The binder covers a broad surface of the Lacticaseibacillus transcription elongation factor GreA, running from one face of a helix across to neighbouring strands, loops and short helices. It is a 90-residue minibinder with three helices.

Target sequence: MVEYHKITEDGMKTLKAEKVLLEAERPHKIKALAAARALGDLSENAEYSTAKYELHHLEGRLRYLDKVIRYGQVVSEDPKPIADLGKTVTVRFDDDEDVTTFRLVGPHEASMKPGNLALNSPLGRALNGRKVGETVTVQAPSGAYQVTVVKLA

Starting binder: GTAELEYELDILRLALKRIESMFENGKYKRKILALDLIASIENMAEETKEIIEELLKEGKIPEEYMERVDEVLRMIDELREKVKNSPGNN

All structures here are predicted, and the effect of each substitution is judged from the computed interface, with nothing measured. Each variant alters the template, the best binder so far.

## Tyr7Arg and Met22Ile

Problem: Tyr7 touches GreA's Lys67 and Tyr71, and Met22 its Ser111 and Lys113. What do Tyr7Arg and Met22Ile do?

Solution: The variant ranks worse. It has no reliable modelled placement, so contacts cannot explain the loss.

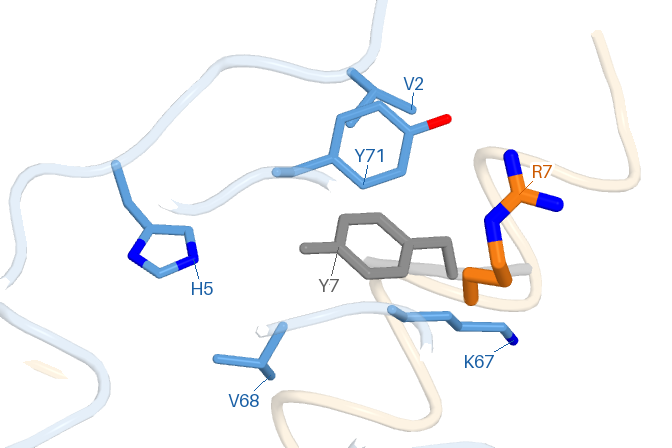
Tyr7Arg overlaid on the template's pose near target Lys67 and Tyr71, with the old side chain gray, the new orange and target residues blue. These views use one predicted model apiece and draw its polar contacts as dashes; the text counts only contacts that most of the models share.

## Arg18Lys

Problem: Arg18 hydrogen-bonds to the backbone of target Ser111, near the like-charged target Arg61. Does Arg18Lys matter?

Solution: The ranking is about the same. Lysine keeps both bond and charge, which probably explains the tie.

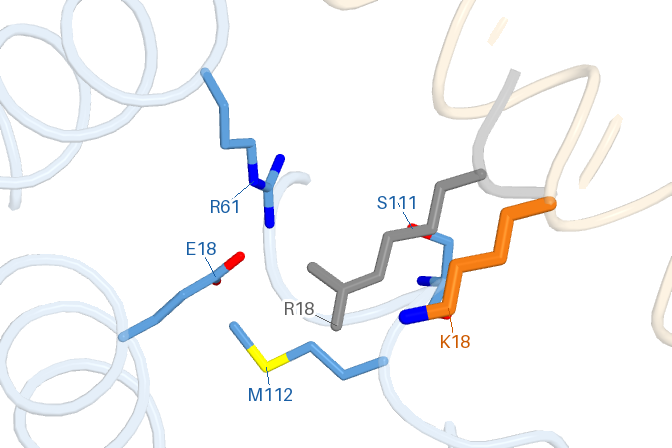
Arg18Lys beside target Arg61 and Ser111.

## Glu4Lys and Ser40Gln

Problem: Glu4 rests against GreA's Met1 and Val2, while Ser40 hydrogen-bonds to its Asn120. How do Glu4Lys and Ser40Gln fare?

Solution: The calculation strongly disfavors them and finds no dependable pose. Charge reversal or glutamine's bulk could be responsible.

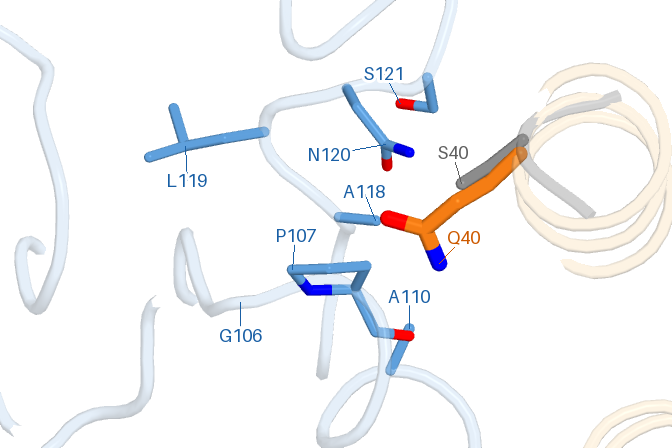
Ser40Gln overlaid on the template's pose near target Asn120 and Ser121.

## Asp10Glu

Problem: Asp10 forms a salt bridge with target Lys67. What does the longer side chain of Asp10Glu bring?

Solution: The variant ranks roughly level. Glu10 only grazes target His57, but binder Glu4 picks up Lys67, perhaps compensating.

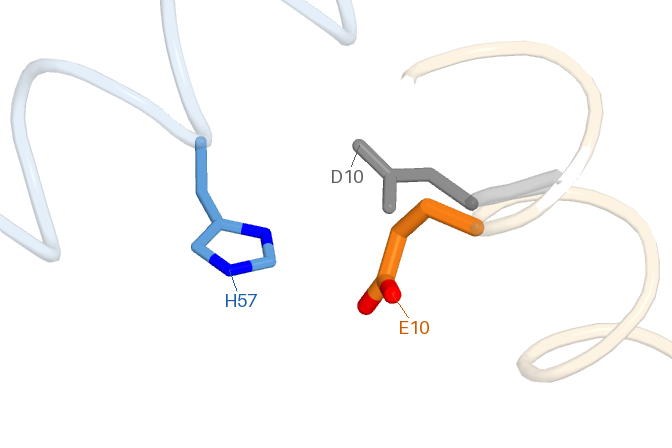
Asp10Glu near target His57.

## Glu6Asp, Ala15Ser and Asn89Lys

Problem: Glu6 and Asn89 lack steady partners, and Ala15 brushes target Ser111. What follows from Glu6Asp, Ala15Ser and Asn89Lys?

Solution: This variant ranks better and becomes the template. Asp6 hydrogen-bonds to GreA's His56, Lys89 pairs with its Asp96 and Asp98, and Ser15 stays peripheral. The added polar contacts plausibly help, though no substitution can be credited alone.

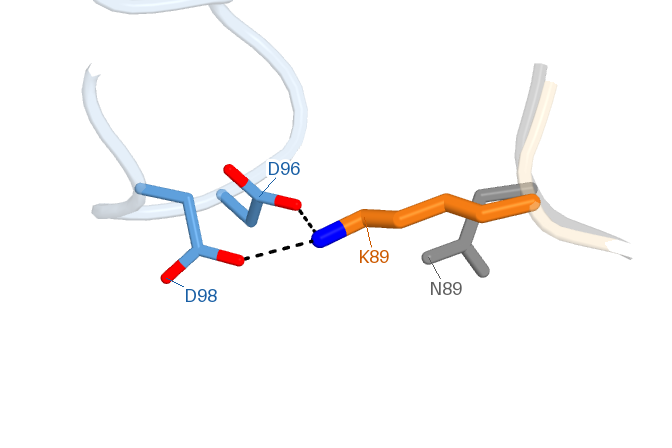
Asn89Lys with target Asp96 and Asp98.

## Ala3Ile, Arg18Glu and Leu35Phe

Problem: Ala3 lightly touches GreA's His56 and Gly60, Arg18 its Ser111, and Leu35 its Ser142. Where do Ala3Ile, Arg18Glu and Leu35Phe rank?

Solution: They rank worse. Phe35 leans on Ser142, but Ile3 finds no stable partner. Binder Glu4 also loses its salt bridge to target Lys67, which may contribute.

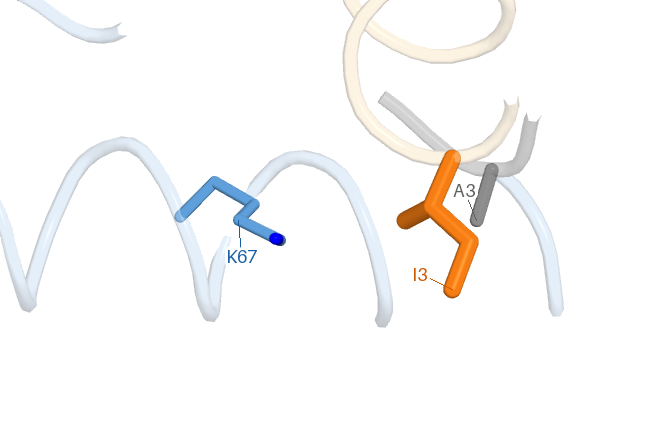
Ala3Ile shown with target Lys67.

## Arg30Gln

Problem: In a binder loop, Arg30 lies against GreA's Phe93 and pairs with its Asp95 and Asp96. What happens with the neutral Arg30Gln?

Solution: It is disfavored. Glutamine still reaches Phe93, but both salt bridges vanish, as does binder Lys89's bridge to Asp96. This acidic loop appears to reward positive charge.

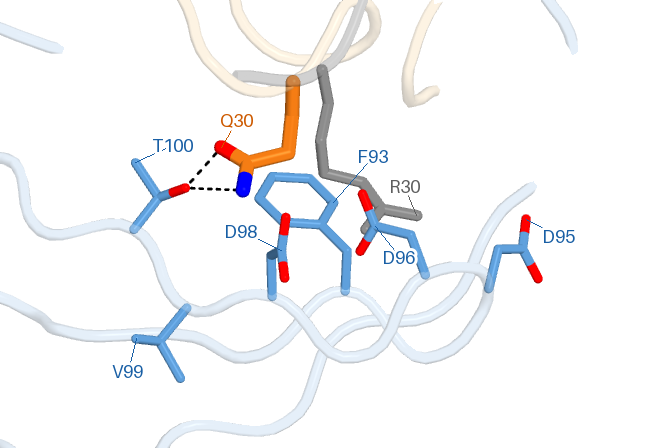
Arg30Gln among target Phe93, Asp95 and Asp96.

## Leu35Glu and Glu50Ala

Problem: On the second helix, Leu35 skims target Ser142 and Glu50 has no steady contact. How do Leu35Glu and Glu50Ala compare?

Solution: The calculation favors the pair, and both carry forward. Glu35 hydrogen-bonds to Ser142, while Ala50 stays unengaged. A carboxylate probably suits that polar loop residue, although removing the charge at position 50 may also count.

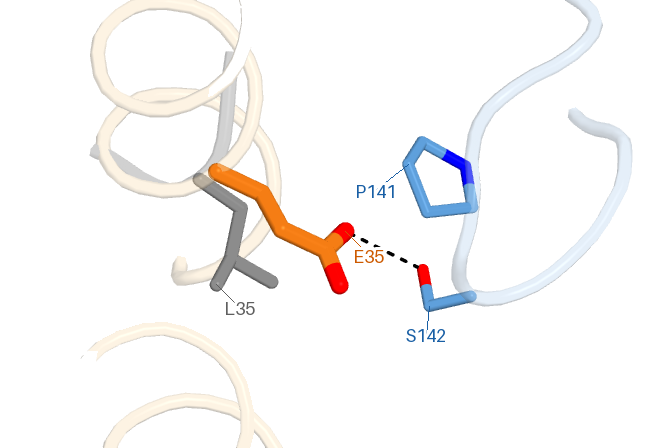
Leu35Glu beside target Pro141 and Ser142.

## Asp36Tyr, Ser40His and Arg80Trp

Problem: Asp36 hydrogen-bonds to GreA's Ser121 and Leu123 backbone, Ser40 grazes its Asn120 region, and Arg80 its Pro141. What about Asp36Tyr, Ser40His and Arg80Trp?

Solution: The variant ranks far worse, and its placement is uncertain. Three new rings may crowd the surface and remove the aspartate's bonds.

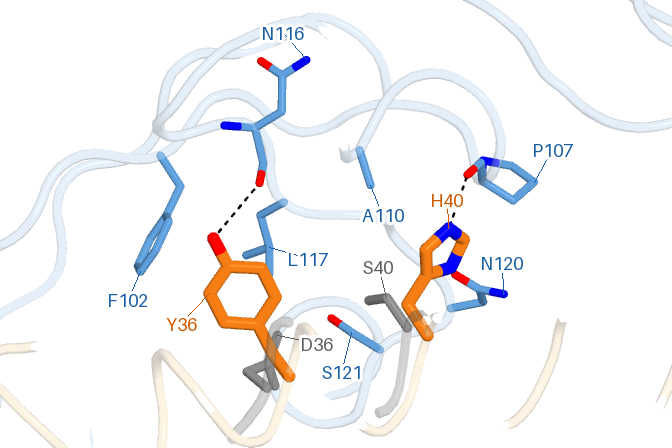
Asp36Tyr and Ser40His near target Leu117, Asn120 and Ser121.

## Arg30Ser, Leu33Phe and Met44Glu

Problem: Arg30 holds GreA's acidic loop, Leu33 meets its Phe102, and Met44 brushes its Tyr64, Pro107 and His108. What comes of Arg30Ser, Leu33Phe and Met44Glu?

Solution: They are heavily disfavored, with no trustworthy pose. Losing Arg30's charge probably hurts again, but the other effects cannot be separated.

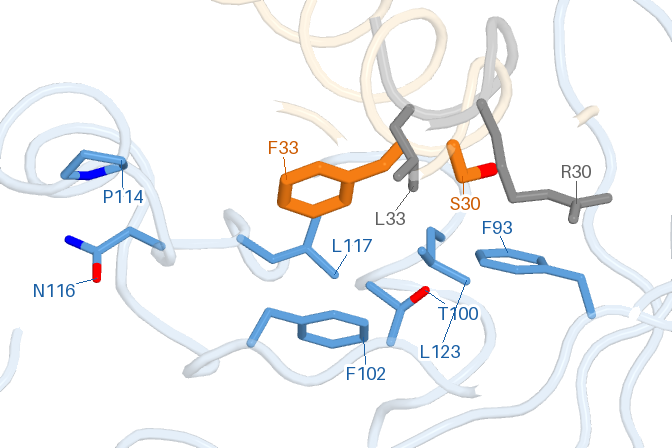
Leu33Phe and Arg30Ser near target Phe93, Thr100 and Phe102.

## Ile51Glu

Problem: Ile51 only just reaches target Lys67. How does Ile51Glu rank?

Solution: It ranks better, giving a new template. Glu51 forms a salt bridge with Lys67, and binder Glu47 no longer sits close to the like-charged target Glu3. Better charge matching is the likely reason.

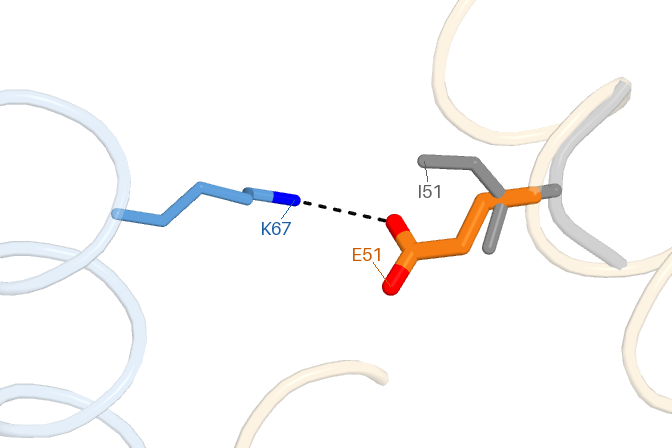
Ile51Glu beside target Lys67.

## Tyr7Leu

Problem: Tyr7 now lies along target His57, Gly60, Arg61 and Tyr64. What does Tyr7Leu change?

Solution: The variant ranks far worse. Leucine contacts target Arg63 instead, the binder shifts, and its Ala3 and Glu4 lose their packing against the target helix. That rearrangement seems to be the cost.

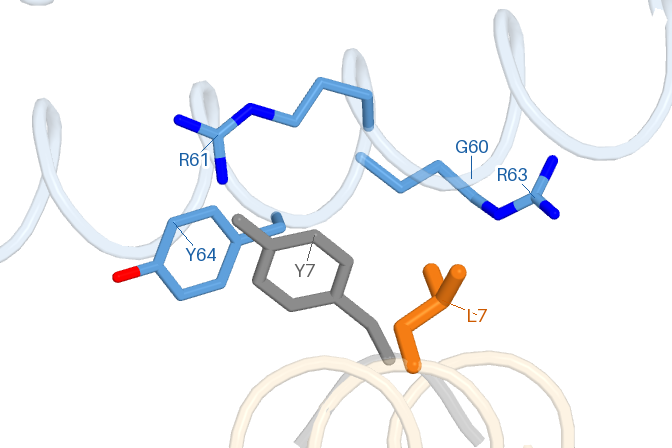
Tyr7Leu with target Gly60, Arg61, Arg63 and Tyr64.

## Glu4Pro and Glu8Gln

Problem: Glu4 and Glu8 each touch GreA's Tyr64 and pair with its Lys67. What is the effect of Glu4Pro and Glu8Gln?

Solution: The calculation disfavors them. Pro4 touches target Arg63 and Gln8 keeps Tyr64, but neither pairs with Lys67. Lost charge is a likely cause, and proline may also disturb the helix.

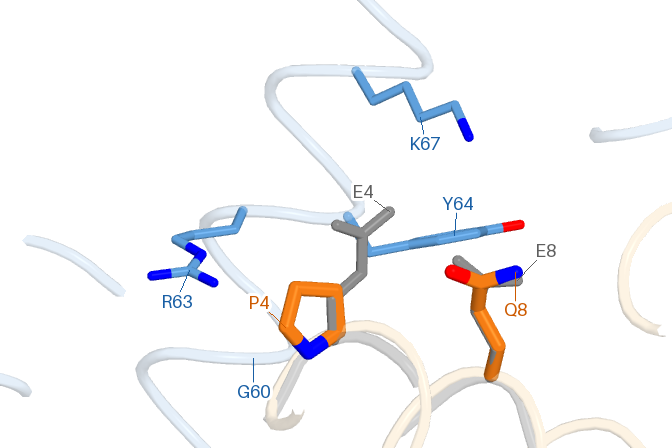
Glu4Pro and Glu8Gln near target Arg63, Tyr64 and Lys67.

## Ala3Ser and Asp36Thr

Problem: Ala3 sits against GreA's His56, and Asp36 bonds to its Ser121 and Leu123. How do Ala3Ser and Asp36Thr perform?

Solution: Together they rank worse. Ser3 adds a hydrogen bond to target Arg63, while Thr36 keeps the Leu123 backbone bond but loses Ser121. That loss may outweigh the gain.

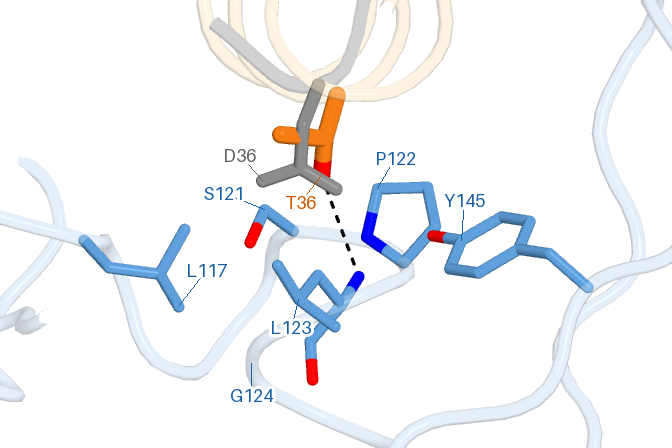
Asp36Thr beside target Ser121, Pro122 and Leu123.

## Leu33Val and Arg80Lys

Problem: Leu33 contacts GreA's Phe102, and Arg80 its Pro141. Do Leu33Val and Arg80Lys alter the ranking?

Solution: It scarcely moves. Val33 reaches both target Phe93 and Phe102, while Lys80 lets go of Pro141, so gains and losses may cancel.

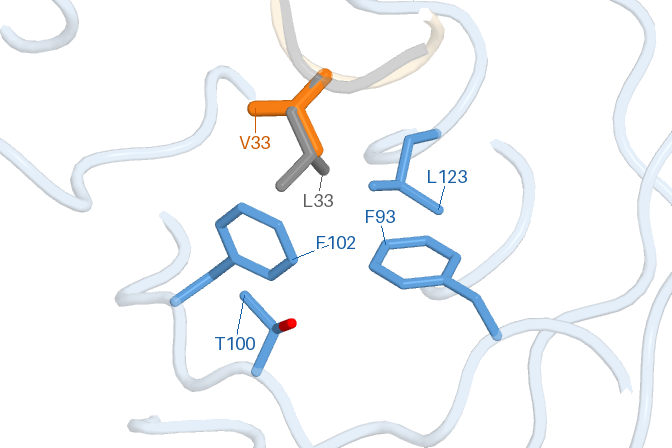
Leu33Val near target Phe93 and Phe102.

## Ser15Ala and Asn43Val

Problem: Ser15 has no steady partner, and Asn43 hydrogen-bonds to the backbone of target Asn120. What results from Ser15Ala and Asn43Val?

Solution: The variant is disfavored. Ala15 remains unengaged and Val43 merely grazes Asn120. Valine's side chain cannot hydrogen-bond, which may explain the drop.

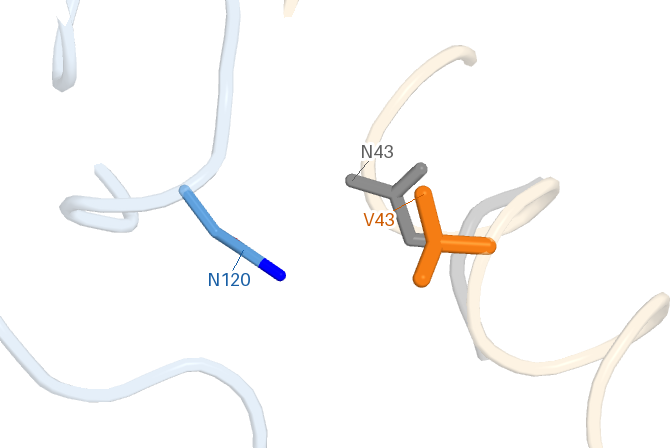
Asn43Val beside target Asn120.

## Ser15Ala and Glu51Leu

Problem: Glu51 pairs with target Lys67, while Ser15 lacks a contact. What if Ser15Ala accompanies Glu51Leu?

Solution: This ranks worse. Leu51 only brushes Lys67, consistent with the salt bridge mattering, though Ser15Ala could contribute here and in the previous variant.

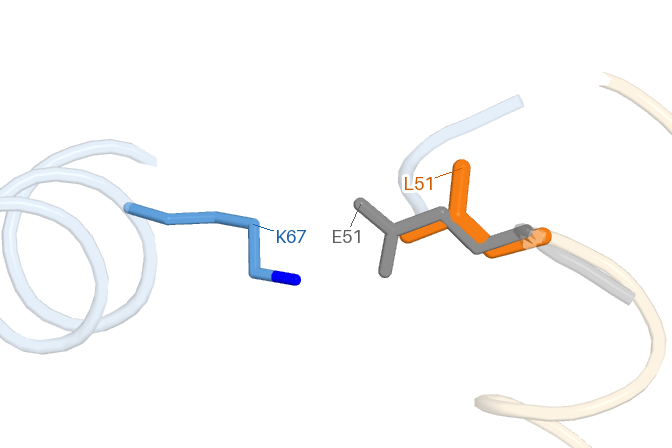
Glu51Leu beside target Lys67.

## Tyr7Val and Ala39Ser

Problem: Tyr7 spans GreA's helix from His57 to Tyr64, and Ala39 meets its Pro122. Where do Tyr7Val and Ala39Ser land?

Solution: They rank about even with the template. Val7 retains target Gly60, Arg61 and Tyr64, Ser39 retains Pro122, and binder Ile11 gains contact with Tyr64. Given the leucine result, keeping these contacts seems more important than having a ring.

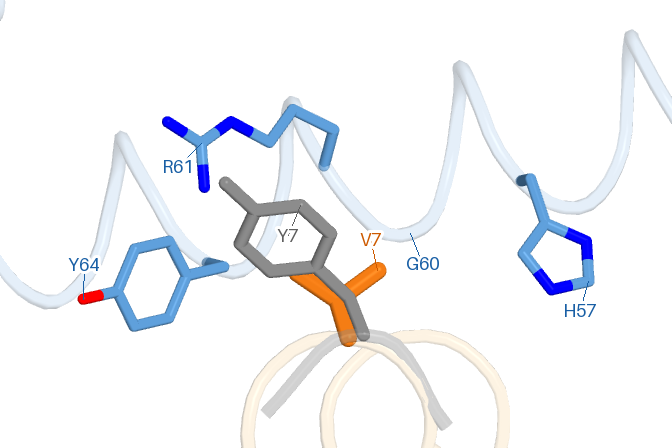
Tyr7Val with target His57, Gly60, Arg61 and Tyr64.

## What GreA wants from a binder

The best design is the Ile51Glu variant, which also carries Glu6Asp, Ala15Ser, Leu35Glu, Glu50Ala and Asn89Lys. It ranks far better than the start, with a confidently predicted interface.

Final binder: GTAELDYELDILRLSLKRIESMFENGKYKRKILAEDLIASIENMAEETKAEIEELLKEGKIPEEYMERVDEVLRMIDELREKVKNSPGKN

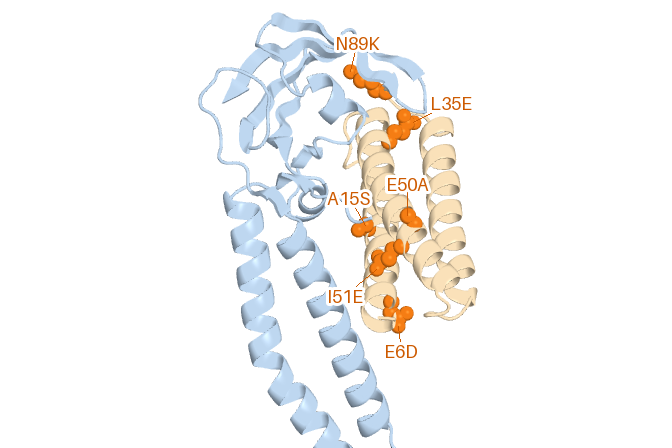
The final complex, with GreA pale blue, the binder pale orange and side chains changed from the start as orange spheres.

The predictions favor complementary charge at two sites: binder glutamates at 4, 8 and 51 around target Lys67, and binder Arg30 and Lys89 at the acidic loop containing target Asp96. Glu51 and Arg30 have the clearest support, from single substitutions.

Along the second helix, the favored design uses Glu35, Asp36 and Asn43 for hydrogen bonds, with aliphatic side chains at 32 and 33 against GreA's aromatic rings. Binder position 7 appears to need a side chain that stays against target Gly60, Arg61 and Tyr64, as tyrosine and valine do.

The calculations argue against leucine at 7, against neutralizing Arg30 or the glutamates facing Lys67 and, on the evidence of combined substitutions only, against bulky side chains at 36 and 40.